The starting design is a 93-residue minibinder whose four helices lie against the tRNA-binding domain of the phenylalanine--tRNA ligase beta subunit from Corynebacterium glutamicum, at a site made largely of loops. All structures and outcomes described here are computational predictions, untested by experiment.

Target sequence: PETTGPLVFGRVETIEELTEFKKPIRHCHVNVGDANGTGELQSIVCGARNFKEGDTVVVSLPGAVLPGDFAISARETYGRMSAGMICSASELGLADKQNSGIITLDPSYGEPGEDAR

Starting binder sequence: SQEERDRKETLKHLRELLKLVKQFEKVDFKAEDNGELTEEDGKEASRLDARIKKYIRKIAKINPRMGIYLASFHDNNFNLLVDFVEDLIKKLE

Here is the predicted structure of the unmutated complex.
Amino acid sequence: PETTGPLVFGRVETIEELTEFKKPIRHCHVNVGDANGTGELQSIVCGARNFKEGDTVVVSLPGAVLPGDFAISARETYGRMSAGMICSASELGLADKQNSGIITLDPSYGEPGEDAR
Amino acid sequence: SQEERDRKETLKHLRELLKLVKQFEKVDFKAEDNGELTEEDGKEASRLDARIKKYIRKIAKINPRMGIYLASFHDNNFNLLVDFVEDLIKKLE
Repeated sequence: PETTGPLVFGRVETIEELTEFKKPIRHCHVNVGDANGTGELQSIVCGARNFKEGDTVVVSLPGAVLPGDFAISARETYGRMSAGMICSASELGLADKQNSGIITLDPSYGEPGEDAR
Repeated sequence: SQEERDRKETLKHLRELLKLVKQFEKVDFKAEDNGELTEEDGKEASRLDARIKKYIRKIAKINPRMGIYLASFHDNNFNLLVDFVEDLIKKLE
């Protein structure tokens, strides 16, 4: 089972911690190059804590279908637009167990917007 | 068949899980009155989260792959958990 549709490298530009919620919720703007069709930063809501501004991450954009046939769409959550998902290895079917957050990578793995499959 | 019994049991757990996640979101959302959870809302949220984890474990015993996905959404992308559970329910009905 593989992810279909846009799965790309992203660079985390800004992180806003949403402190009014008990669950860790962060509103991020992620550079995905032109993969989103506009070249603008991608607005994504994420609950993981293991990444920082400047990190390279793996982003599924609206239109992507993750393993398990889960389609990614843009939607408002927690009062913020979330147009995609910053992915963990588990969610991409790359690991049978993961105790920690989303994938973080050295910038040399890819440029924002490049296919991350 | 065992496969049919597993599907029905999974569906039952998913429906309970959906209720709990929605209830959790209501408590978490109500904290906006002063930007912080009240002590009572915090206790309720903790109780609900414990129940959420319990049902994820119940599902994982029947369908380990589904359990991995649910746990990852719960831990990393909680804002999408309702959507994911609703999608699973639709597929199993």

The binder's first two helices meet the target loop bearing Phe21, Lys22 and Lys23. Helix 3 runs past target Glu91 and reaches the backbone of Gly47 and Ala48, while helix 4 covers target Phe70, Arg75 and Met85. Each trial makes one replacement in the best design so far and is judged against that design.

The first trial, p.Asp83Pro in helix 4, is predicted to enhance affinity. The aspartate rests against target Phe70 and forms a salt bridge with Arg75, whereas the proline keeps only packing against Arg75. Elsewhere, binder Ala31 comes into contact with target Glu20. Proline constrains the backbone and may adjust how the binder sits, but the local contacts do not explain the gain. The replacement is carried forward.

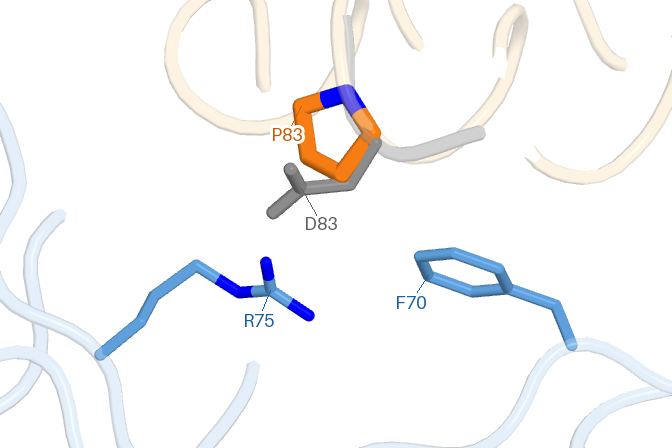
The p.Asp83Pro site, with the old side chain in gray, the new one in orange, and target Phe70 and Arg75 in blue. In every panel, a dashed line is a polar contact in that particular model; the text goes by what most predictions agree on, which may be fewer bonds.

Variant p.Phe24Lys, in helix 1, is predicted to have much lower affinity. The phenylalanine lies against target Lys22 and Lys23, and with lysine in its place the binder has no reliable modelled position. An aromatic ring suits the hydrocarbon stems of these lysines, while another positive charge probably repels them. Phe24 stays.

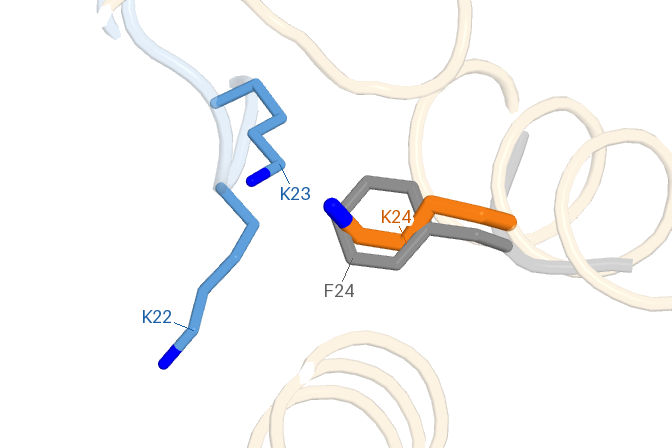
Variant p.Phe24Lys laid onto the earlier pose, beside target Lys22 and Lys23.

The binder is next changed by p.Asn76Phe in helix 3, with no net effect on predicted binding. Both residues form backbone-to-backbone hydrogen bonds with target Gly47 and Ala48 and touch Ala48 and Gly101. The ring also reaches target Asn99 and Ser100, to no evident benefit. This position seems to work mainly through its backbone, and Asn76 is retained.

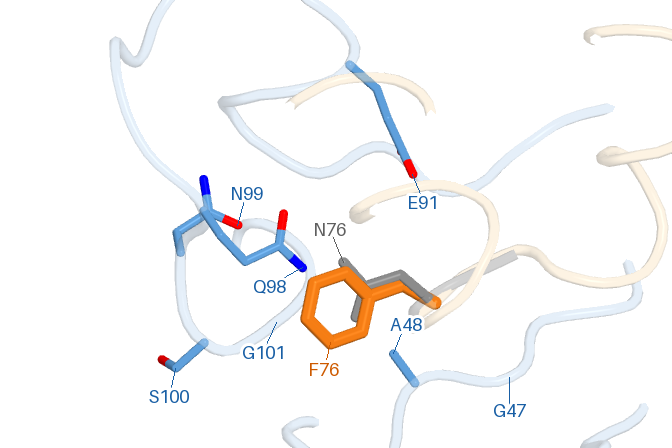
The p.Asn76Phe site, with target residues including Gly47, Ala48, Asn99, Ser100 and Gly101.

With p.Phe84Asp in helix 4, the modelled hold on the target is far looser. The original ring packs against target Phe70, but the variant cannot be placed with confidence. A short, charged side chain is costly to shield from water and is probably a poor partner for this aromatic surface. The binder keeps Phe84.

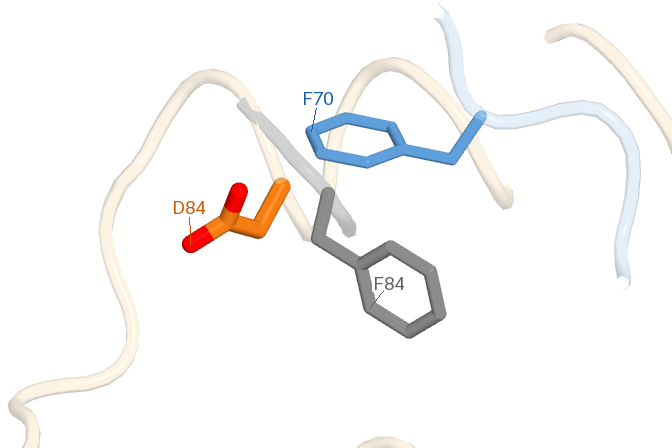
Variant p.Phe84Asp superimposed on the earlier pose, with target Phe70.

The prediction for p.Asp75Thr, in helix 3, is a large reduction in affinity. The aspartate only grazes target Gly47 and Asn99, yet the threonine variant has no dependable bound arrangement. Such light contacts do not account for the loss, which shows that a marginal residue is not necessarily free to change. Asp75 remains.

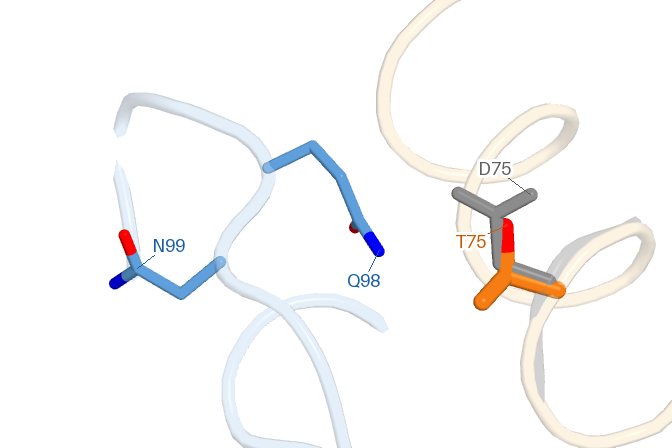
The p.Asp75Thr site near target Gln98 and Asn99.

Variant p.Asp49Ile, in helix 2, is expected to bind far more weakly. The aspartate makes a salt bridge with target Lys23, and after the replacement no convincing complex emerges. Isoleucine cannot pair with the lysine's charged tip, so the missing negative charge is a likely cause. The replacement is discarded.

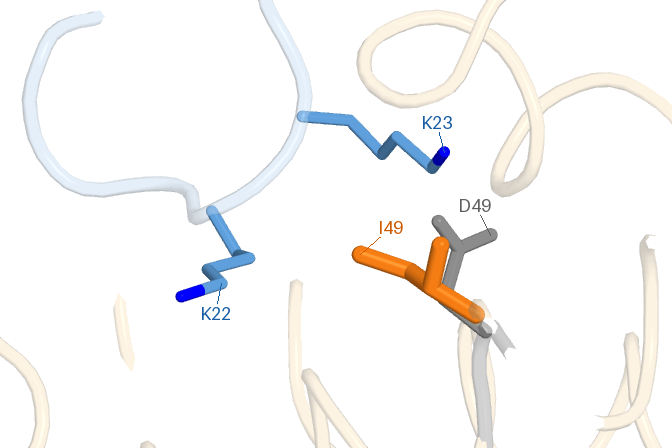
Variant p.Asp49Ile laid onto the earlier pose, with target Lys22 and Lys23.

When p.Glu32Ile is made in helix 1, a large enhancement of predicted binding follows. The glutamate touches only target Phe21, while the isoleucine packs against Phe21, Tyr78 and Gly79. Nearby, binder Asp28 gains packing and a hydrogen bond with target Tyr78, and binder Ala31 meets target Phe21. A branched, nonpolar side chain appears to suit the two aromatic rings and to help its neighbors settle against them. Ile32 joins Pro83 in the best design so far.

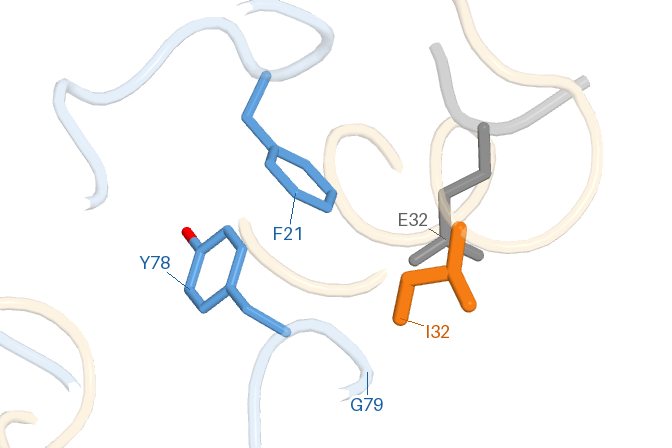
The p.Glu32Ile site with target Phe21, Tyr78 and Gly79.

The computed hold of p.Asn77Leu, in the loop between helices 3 and 4, is much looser. The asparagine lies against target Met85 and hydrogen bonds to Glu91 and the backbone of Ile86, whereas the variant's placement is uncertain. Leucine is similar in size, but its side chain can make neither bond, suggesting that filling the space is not enough. Asn77 is kept.

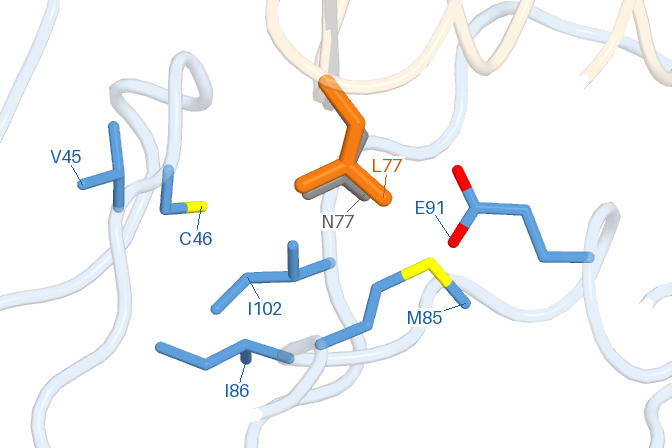
The p.Asn77Leu site among target Val45, Cys46, Met85, Ile86, Glu91 and Ile102.

In helix 3, p.Phe73Val is predicted to be neutral for affinity. The phenylalanine contacts target Phe70, Met85 and Glu91, and the smaller valine reaches only Glu91. The lost packing may be dispensable because other binder residues also cover Phe70 and Met85. With no clear gain, Phe73 stays.

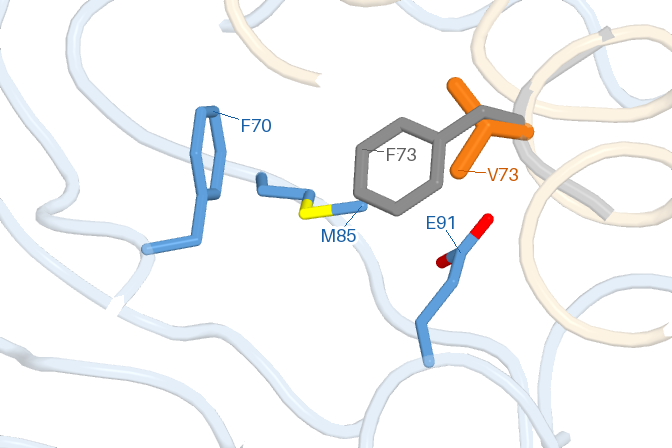
The p.Phe73Val site with target Phe70, Met85 and Glu91.

Variant p.Asn79Thr, in helix 4, sharply lowers predicted affinity. The asparagine fits against target Val45, Thr77 and Tyr78 and makes a backbone hydrogen bond with Arg75. With threonine, no well-defined binding position is found. Both residues are polar, so threonine's shorter reach and its branching next to the backbone may be responsible. Asn79 is retained.

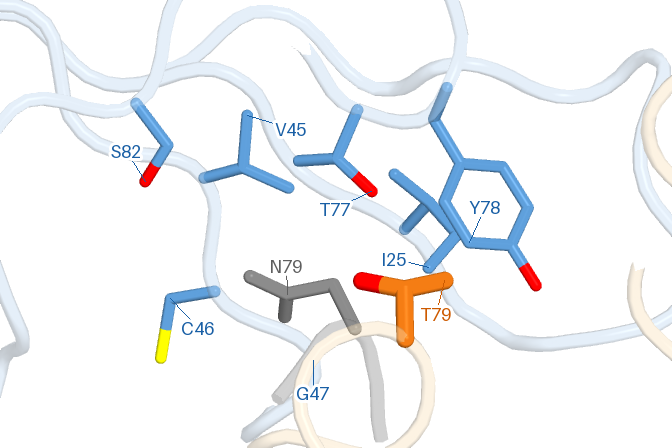
Variant p.Asn79Thr overlaid on the earlier pose, with target residues including Val45, Thr77 and Tyr78.

The loop after helix 1 is changed by p.Leu37His, and predicted binding is severely impaired. The leucine just brushes target Glu20 and Lys22. Histidine packs against Lys22, but binder Asp28 loses its hydrogen bond to the target Lys23 backbone, along with its bond and packing to Tyr78. The closer local contact seems to come at the expense of that network, and Leu37 remains.

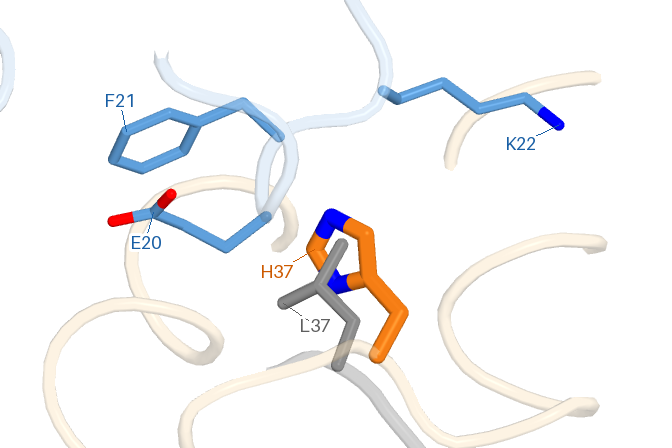
The p.Leu37His site beside target Glu20, Phe21 and Lys22.

Judged against the best design so far, p.Asp28Asn in helix 1 has a looser modelled hold. The aspartate packs against target Phe21, Lys22 and Tyr78, and hydrogen bonds to Tyr78 and the backbones of Lys22 and Lys23. Asparagine keeps only the interactions with Phe21 and Lys22, and binder Ile32 loses touch with target Gly79. Exchanging an acceptor oxygen for a donor amide group plausibly leaves the side chain unable to serve all its partners. Asp28 is kept.

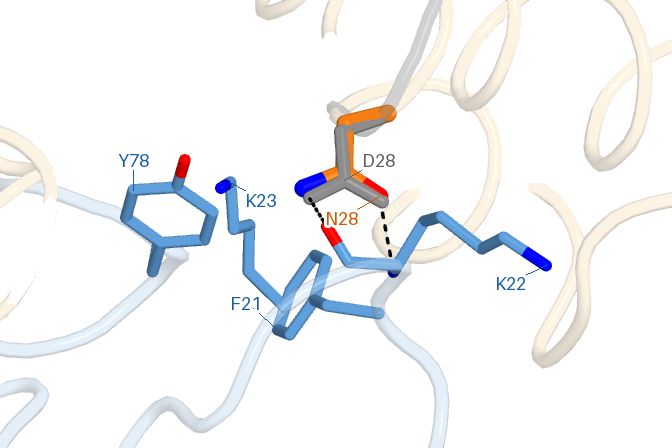
The p.Asp28Asn site with target Phe21, Lys22, Lys23 and Tyr78.

The prediction for p.Lys91Tyr, in helix 4, is essentially unchanged affinity. The lysine hydrogen bonds to the backbones of target Gly68 and Asp69, while the tyrosine only skims Asp69. Elsewhere, binder Asp75 and Asn76 gain hydrogen bonds to target Asn99, and helix 3 loses packing against target Lys97 and Gln98. These shifts may offset one another. Lys91 stays.

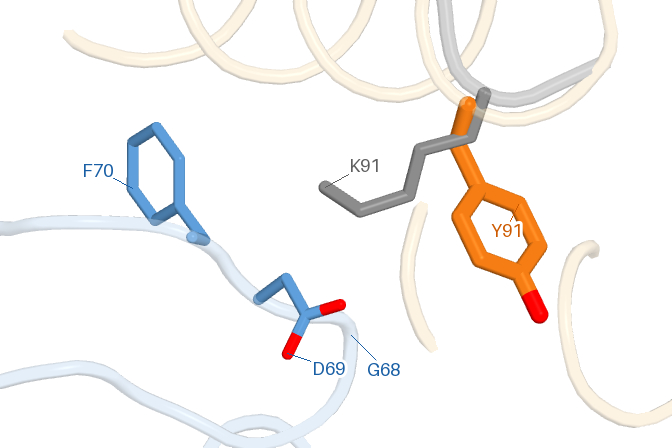
The p.Lys91Tyr site with target Gly68, Asp69 and Phe70.

Variant p.Asn77Trp, in the loop before helix 4, is computed to have far lower affinity. The tryptophan preserves the asparagine's contact with target Met85 and its bond to the Ile86 backbone, and adds packing that includes Cys46, Cys87, Ser88 and Ile102. However, the hydrogen bond to target Glu91 disappears, and binder Asp28, Ile32 and Pro83 all lose some packing. Taken with the leucine variant, this suggests a need for a compact side chain that bonds to both polar partners. Asn77 again remains.

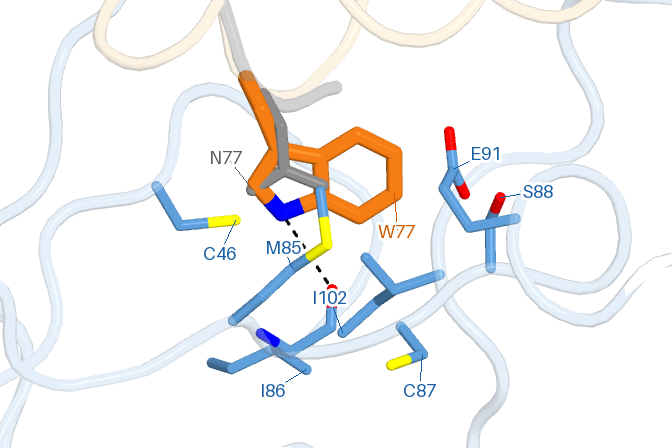
The p.Asn77Trp site among target Cys46, Met85, Ile86, Cys87, Ser88, Glu91 and Ile102.

Helix 4 is changed by p.Asp87Thr, and predicted binding is enhanced. Both side chains lie against target Phe70. Binder Lys91 gains a salt bridge with target Asp69 while giving up its bond to the Gly68 backbone, and binder Ala71 loses contact with target Gln98. Threonine probably offers the ring a less polar surface, and removing a negative charge may free Lys91 to pair with the target. Thr87 is carried forward with Pro83 and Ile32.

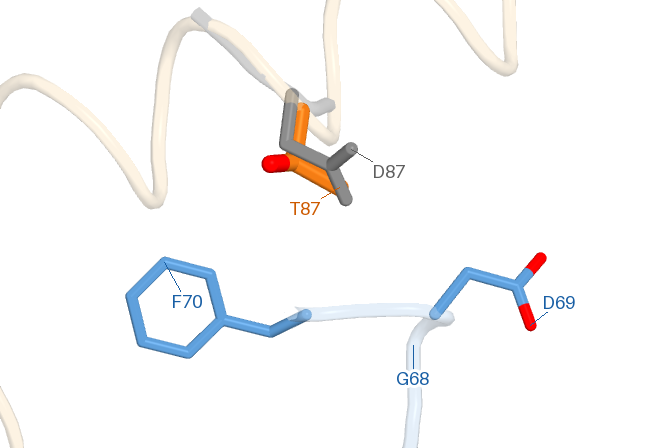
The p.Asp87Thr site beside target Gly68, Asp69 and Phe70.

With p.Ser46Asp in helix 2, the expected hold is neither firmer nor looser. The serine's hydrogen bond to target Lys22 becomes a salt bridge. The added attraction may be balanced by the cost of drawing a charged group partly out of water. Ser46 is retained.

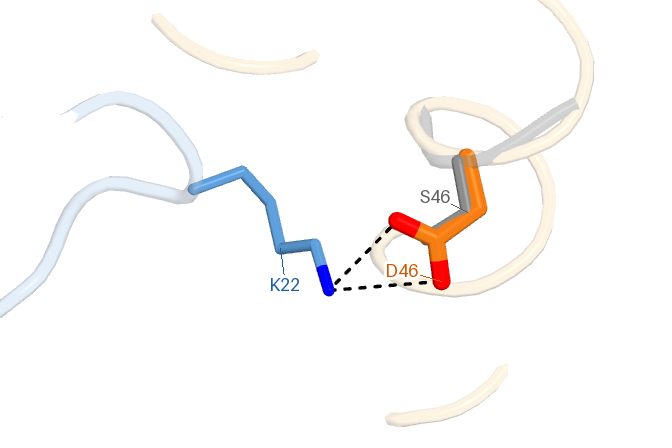
The p.Ser46Asp site with target Lys22.

In helix 1, p.Phe29Met is predicted to reduce affinity. Either residue packs against target Tyr78, but with methionine present, binder Ile32 no longer reaches target Gly79. The rigid ring may support this patch better than a flexible chain does. The binder keeps Phe29.

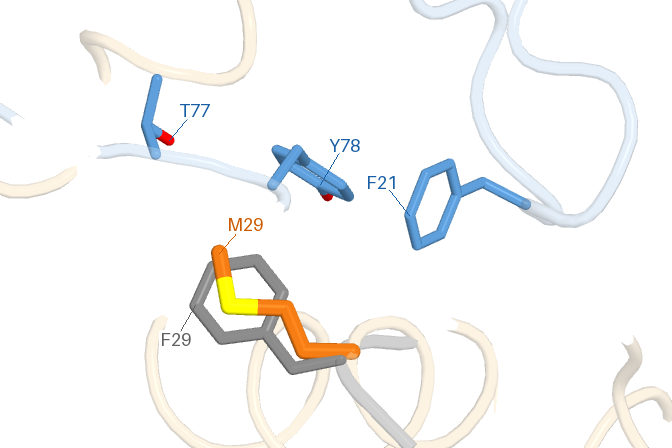
The p.Phe29Met site with target Phe21, Thr77 and Tyr78.

Variant p.Gly42Lys, in helix 2, roughly preserves predicted affinity. Glycine and lysine alike make only glancing contact with target Lys22, so the added side chain appears to contribute little to the interface. Gly42 stays.

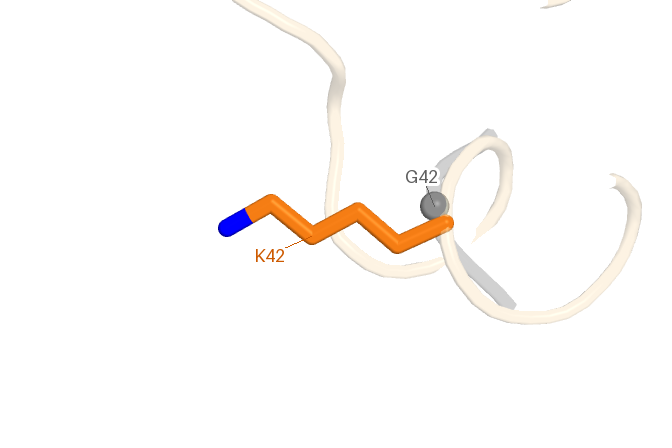
The p.Gly42Lys site, with no target residue close enough to be drawn.

The best design overall combines p.Glu32Ile, p.Asp83Pro and p.Asp87Thr. It ranks far above the starting design in predicted binding, and its interface is modelled with confidence.

Final binder sequence: SQEERDRKETLKHLRELLKLVKQFEKVDFKAIDNGELTEEDGKEASRLDARIKKYIRKIAKINPRMGIYLASFHDNNFNLLVPFVETLIKKLE

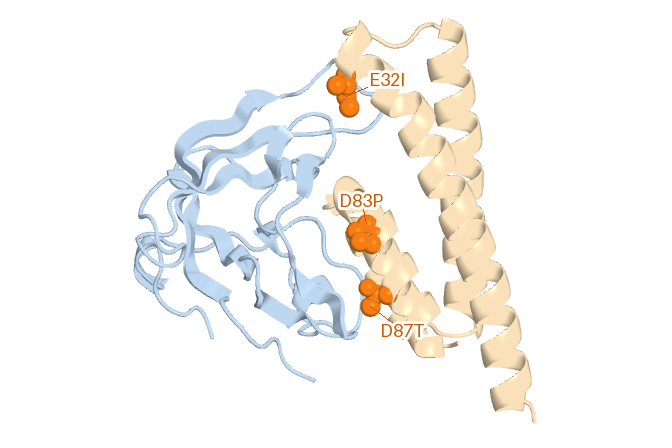
The whole final complex, with the target in pale blue, the binder in pale orange and the side chains that differ from the start as orange spheres.

For this target, the predictions favor a binder that covers two aromatic patches with largely nonpolar side chains. At target Phe21 and Tyr78, they prefer a branched hydrophobic residue at binder position 32, supported by a ring at 29. Around target Phe70, they prefer an aromatic residue at binder position 84, with proline at 83 and threonine at 87; aspartate fares worse at all three. Target Lys22 and Lys23 are best met by the ring of binder Phe24, together with an acidic residue at 49 to pair with Lys23.

The predictions also favor closely fitted polar groups on the binder: Asp28 for the backbone of the lysine loop and target Tyr78, Asn77 for target Ile86 and Glu91, and Asn79 against target Val45 and Thr77. Binder positions 42, 46, 73, 76 and 91 each tolerate the one replacement tried, without benefit. The changes to avoid, on this computed evidence, are positive charge at position 24, hydrophobic replacements at 49 or 77, and even the conservative exchanges tried at 28 and 79. Binder Leu37 and Asp75 are also best preserved, although they scarcely touch the target.